# Designing a nanobody against a bacterial zinc finger protein

A proline sits in a loop of the target, between a tryptophan and the start of a strand. It marks the site explored here on a bacterial zinc finger CHC2-type domain-containing protein. The binder is a nanobody (VHH) of 119 residues.

Target sequence: MRYFSDDLLRRLRNQIAFIGLFNRLAWPHKRRGDQLAFLCPRCGETHSAINPRTNLARCFHCQTNFNPIDFTMSARECDFVEAVHYLAPMLPGEENLTPLE

Starting nanobody: QVQLQESGGGLVQAGGSLRLSCAASGFTISSYSMGWYRQAPGKEREFVAAIGREGSTLYADSVKGRFTISRDNAKNTVYLQMNSLKPEDTAVYYCAAYRYLGGLGGAYWGQGTQVTVSS

Numbering runs sequentially along each chain, without an antibody scheme. The proline is the target's P28, and the binder's F47 and L58 are among the residues resting against it. Each round makes one substitution in the template, the best design so far. All structures and binding effects here come from computation, not measurement.

## Round 1: R53→Y

Compared with the template, does the R53→Y version have improved binding?

Result: No, predicted binding declines.

In CDR2, the binder's R53 forms a salt bridge with the target's E45. Tyrosine instead hydrogen-bonds to the backbone of target C43, while binder F47 gains contact with target H29. These gains apparently cannot replace the charge pair.

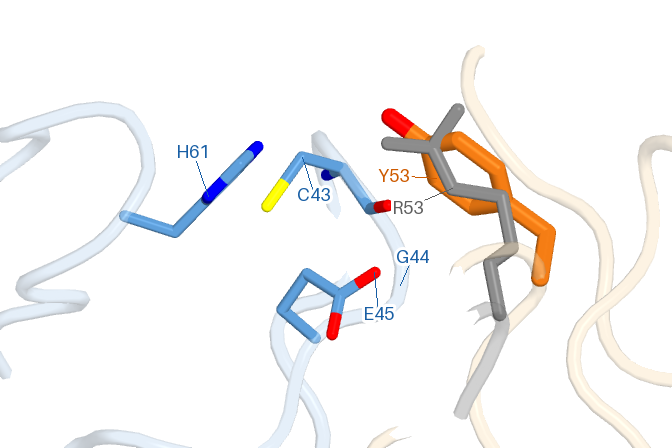
R53→Y, with the old side chain in gray, the new one in orange, and target C43, G44, E45 and H61 in blue. Here and below, any dashes link polar atoms that lie close in one sampled model; the text follows the consensus of the predictions, so the two can differ.

## Round 2: A50→Y

Is binding better after A50→Y, or not?

Result: It is predicted to be far worse.

The small methyl group of A50, in CDR2, rests against target P28. With tyrosine there, the model finds no reliable binding arrangement, probably because the space cannot hold a ring.

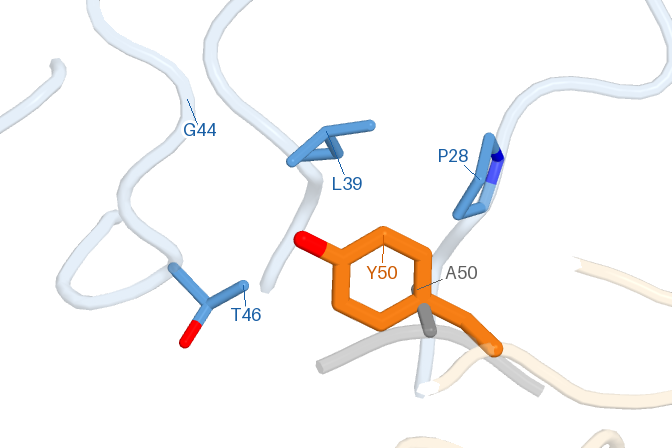
A50→Y, with target P28, L39, G44 and T46.

## Round 3: G103→E

Does the nanobody bind the target better with G103→E?

Result: No, it is predicted to bind about the same.

This CDR3 glycine brushes target W27, P41, S74 and A75, whereas glutamate only grazes target E77. Elsewhere, binder T57 gains a backbone hydrogen bond to target T46, and binder L104 leaves target W27. The changes may offset each other.

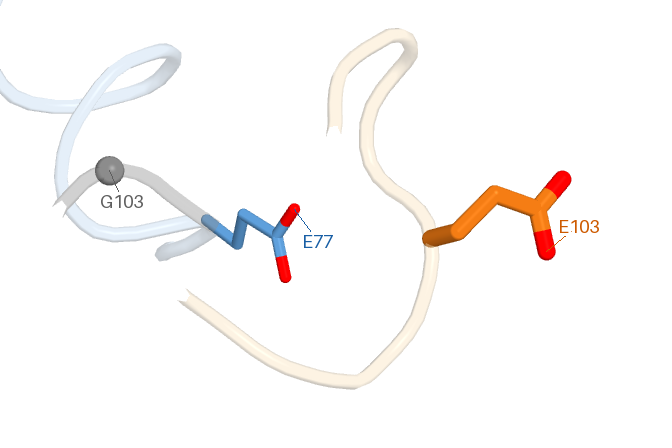
G103→E near target E77, with the old binder overlaid on the new pose.

## Round 4: E54→R

Is the E54→R variant a stronger binder than the template, or a weaker one?

Result: A weaker one, by prediction.

E54 in CDR2 lies against target E45, so reversing its charge looks attractive. Yet the arginine variant cannot be placed with confidence, leaving no contacts to explain the loss. A second long, positive side chain beside binder R53 may be hard to accommodate.

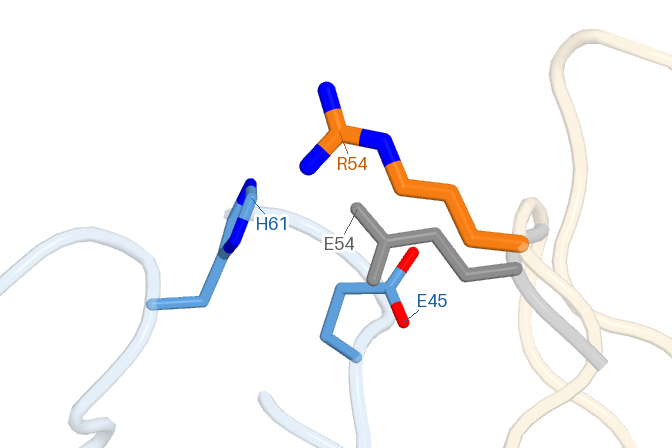
E54→R, with target E45 and H61.

## Round 5: Y100→W

Does Y100→W do anything to binding at all?

Result: Not really; the computed effect is neutral.

Y100 in CDR3 leans on target C43. Tryptophan finds no lasting partner, and binder L104 loses its contact with target W27, suggesting that neither contact is essential.

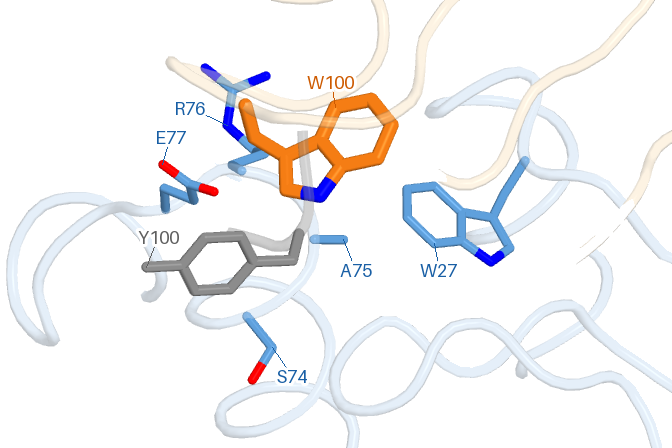
Y100→W with target W27 and S74 through E77, the old binder overlaid on the new pose.

## Round 6: G106→H

Does G106→H help, hurt, or leave binding alone?

Result: It leaves predicted binding alone.

G106 in CDR3 just reaches target E77, and histidine makes no stable contact. Binder Y100 comes away from target C43, again at no evident cost.

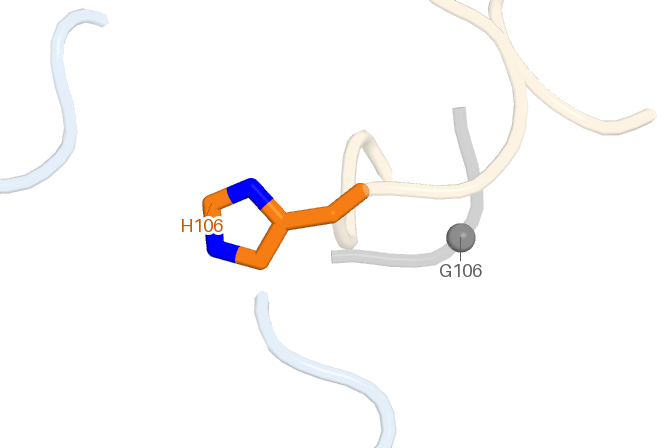
G106→H, with the old binder overlaid on the new pose.

## Round 7: L101→Y

Does the L101→Y version improve on the template's binding?

Result: No, modelled binding is on a par.

L101 in CDR3 skims target P41, R42 and E77. Tyrosine settles against R42, as aromatic rings often do with arginine, but brings no net gain.

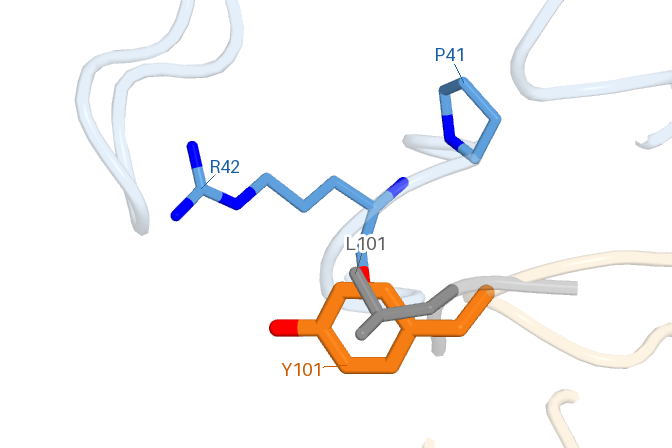
L101→Y, with target P41 and R42.

## Round 8: G102→A

After G102→A, is binding better or not?

Result: Not better; the prediction is unchanged.

G102 in CDR3 lightly touches target P41, S74 and E77. Alanine keeps only the touch on E77, and binder L104 slips off target W27. The loop seems to tolerate the added methyl group.

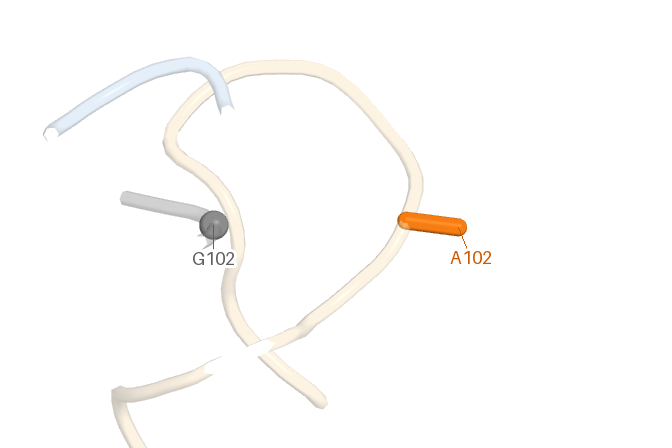
G102→A, with the old binder overlaid on the new pose.

## Round 9: Y98→N

Does the nanobody hold the target better with Y98→N?

Result: No, predicted binding is worse.

Y98 in CDR3 lies against target P28 and L39, nonpolar partners well suited to its ring. The shorter, polar asparagine holds neither. Binder Y37, Y100 and L104 also lose their packing against target A26, C43 and W27, respectively, so the ring may steady the wider interface.

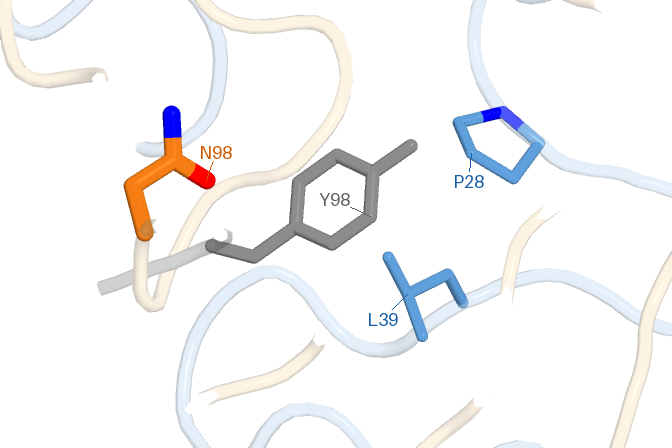
Y98→N, with target P28 and L39.

## Round 10: L101→A

Which describes the L101→A variant, stronger than the template or weaker?

Result: Neither; it is expected to bind equivalently.

Alanine gives up leucine's faint contacts with target P41, R42 and E77, which apparently contribute little.

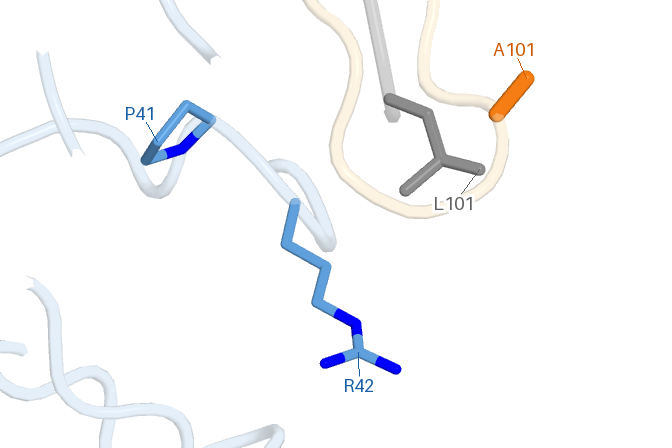
L101→A, with target P41 and R42.

## Round 11: Y98→S

Does Y98→S affect binding at all?

Result: Yes, it greatly weakens predicted binding.

Serine removes the ring that covers target P28 and L39, and no dependable pose emerges. Together with the asparagine result, this suggests that the position needs a broad hydrophobic surface.

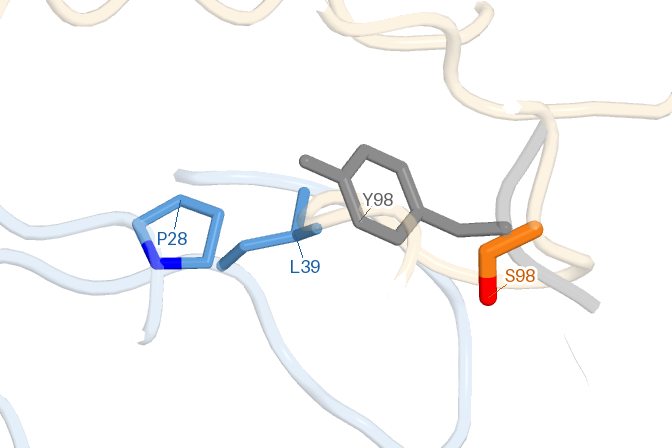
Y98→S with target P28 and L39, the variant overlaid on the earlier design's pose.

## Round 12: Y59→N

How does Y59→N rate: helpful, harmful or neutral?

Result: Helpful, by prediction.

At this CDR2 position, tyrosine and asparagine both merely graze target H29 and K30, so the contacts do not explain the gain. N59 joins the template.

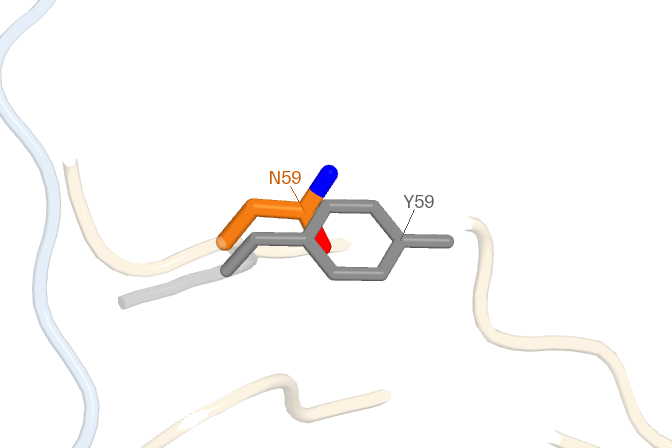
Y59→N in close-up.

## Round 13: L101→G

Against the template, has binding improved in the L101→G version?

Result: Yes, computed binding has improved.

In the current template, L101 presses against target E77. Glycine only brushes target P41, R42 and E77. Since alanine and tyrosine are neutral on the earlier template, glycine's backbone freedom may matter more than the removal of bulk. G101 is carried forward alongside N59.

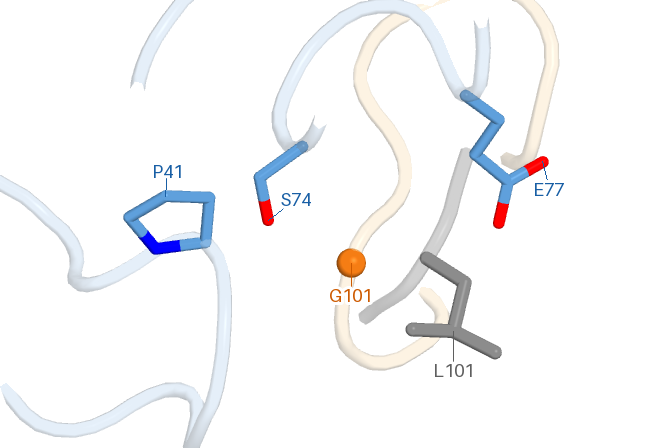
L101→G, with target P41, S74 and E77.

## Round 14: G102→I

Is binding any better after G102→I?

Result: Not better; it is predicted to stay level.

Glycine skims target W27, P41, S74 and E77, while isoleucine skims just P41 and E77. Binder D61 gains contact with target R31. Like alanine, isoleucine seems to find little to grip here.

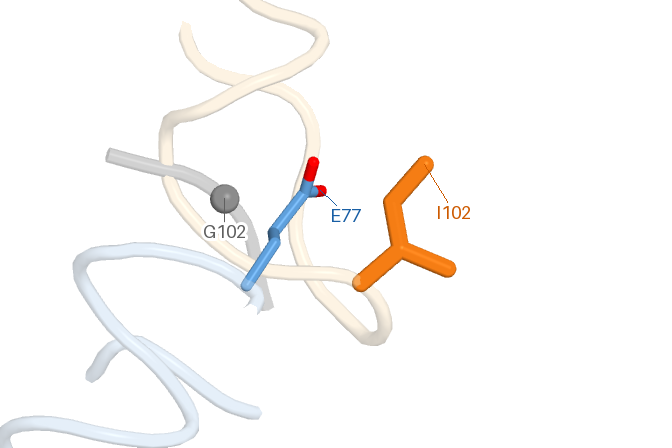
G102→I near target E77, with the old binder overlaid on the new pose.

## Round 15: G106→E

Does the nanobody bind better with G106→E?

Result: No, it is expected to bind worse.

Where glycine hardly reaches target E77, glutamate lies directly against it. Repulsion between the two negative charges is the likely cause, consistent with histidine being tolerated here.

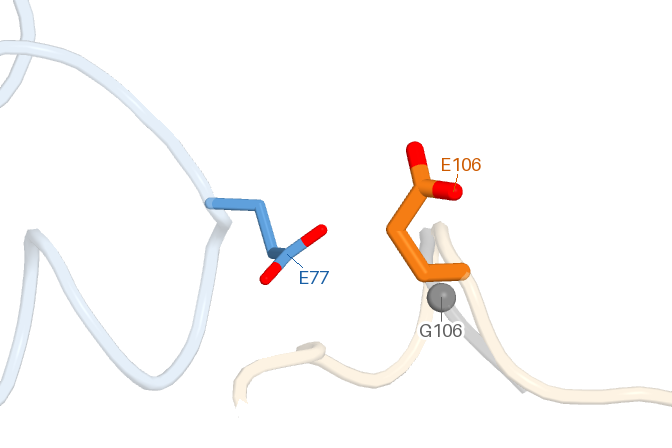
G106→E, with target E77.

## Round 16: G103→W

Does G103→W make a stronger binder than the template, or a weaker one?

Result: A weaker one, as modelled.

Glycine lightly touches target W27, S74 and A75, whereas tryptophan spreads across A75, R76 and E77. More contact need not mean better binding. Since glutamate is tolerated here, the cost may come from fitting a bulky ring against a largely charged patch.

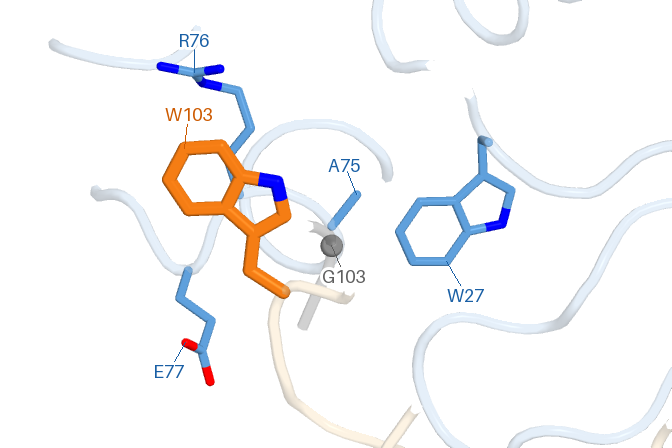
G103→W, with target W27, A75, R76 and E77.

## Round 17: S56→G

Does S56→G do anything to binding?

Result: Yes, it strengthens predicted binding.

S56 in CDR2 hydrogen-bonds to target T46, which glycine only grazes. Meanwhile, binder framework residue D61 gains contact with target R31. That contact also appears in the neutral round 14, so it is unlikely to be the whole explanation, and glycine may let the loop turn more easily. G56 enters the template.

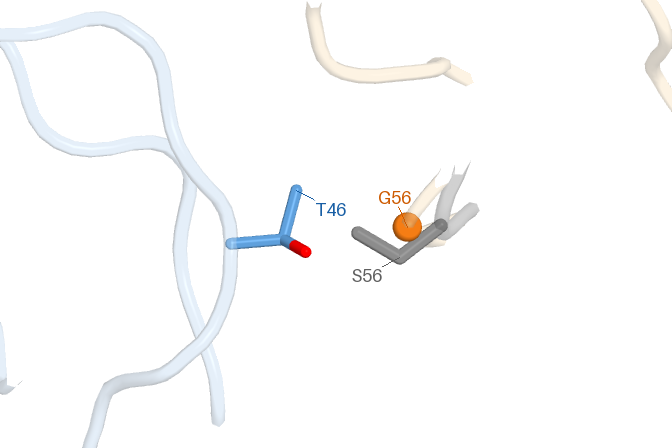
S56→G, with target T46.

## Round 18: E54→S

Would you rate E54→S as helpful, harmful or neutral?

Result: Neutral, in the prediction.

Serine replaces the like-charge contact with target E45 with hydrogen bonds. However, binder R53 loses its salt bridge to E45 and instead rests against target G44, with a hydrogen bond between their backbones. Gains and losses plausibly cancel.

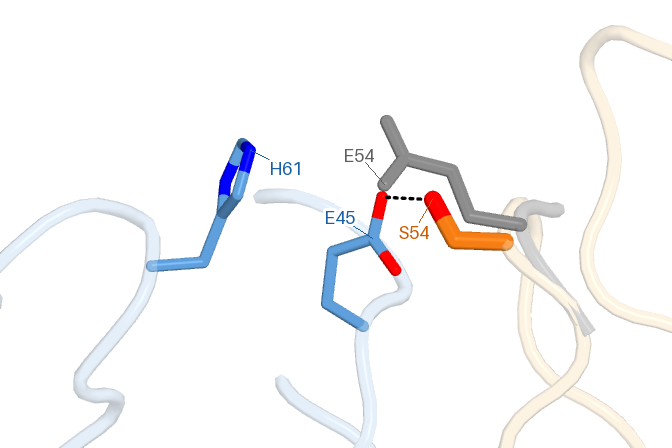
E54→S, with target E45 and H61.

## Round 19: L104→P

Compared with the template, is binding improved by L104→P?

Result: No, predicted binding is on a par.

In CDR3, proline preserves leucine's nonpolar contact with target W27. Binder G101 adds a hydrogen bond from its backbone to that of target P41, without a net benefit.

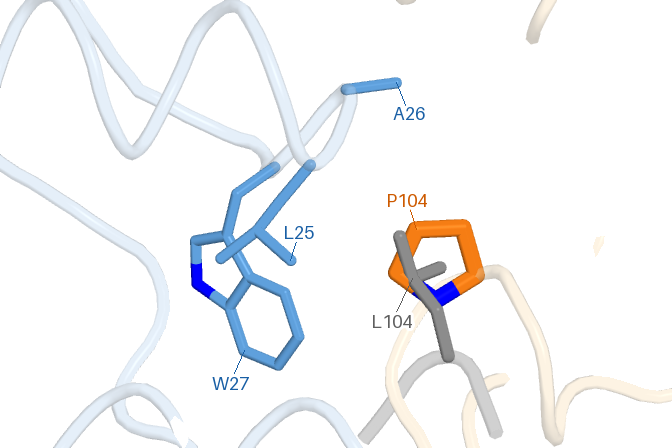
L104→P, with target L25, A26 and W27.

## The design with S56→G, Y59→N and L101→G

The best design carries these three substitutions and is predicted to bind far better than the start, with a confidently modelled interface.

Final sequence: QVQLQESGGGLVQAGGSLRLSCAASGFTISSYSMGWYRQAPGKEREFVAAIGREGGTLNADSVKGRFTISRDNAKNTVYLQMNSLKPEDTAVYYCAAYRYGGGLGGAYWGQGTQVTVSS

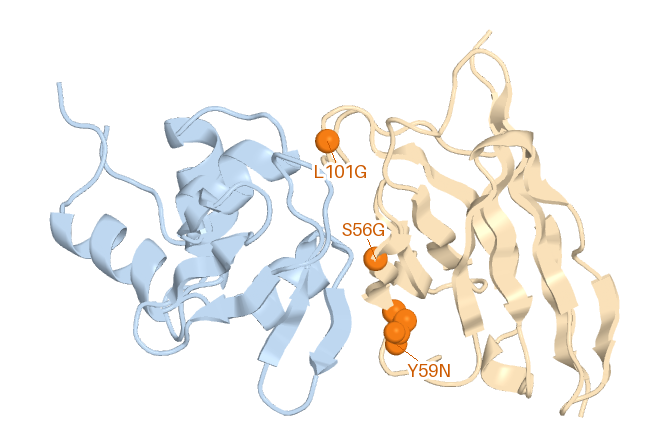
The final complex, with the target in pale blue, the binder in pale orange, and S56→G, Y59→N and L101→G as orange spheres.

## What this target wants

The predictions favor a nonpolar cradle around target P28 and L39. The binder builds it from a small side chain at 50 and an aromatic ring at 98, supported by F47 and L58, which are untested. Around this core, binder S33 and Y37 hydrogen-bond to the target's backbone. A positive charge at binder 53 is favored opposite target E45, and the final model adds a salt bridge between binder D61 and target R31.

In the binder's loops, the predictions favor glycine at 56 and 101 and asparagine at 59, and accept leucine or proline at 104 against target W27. They argue against large rings at 50 or 103, small polar residues at 98, tyrosine at 53, arginine at 54, and a negative charge at 106 facing target E77.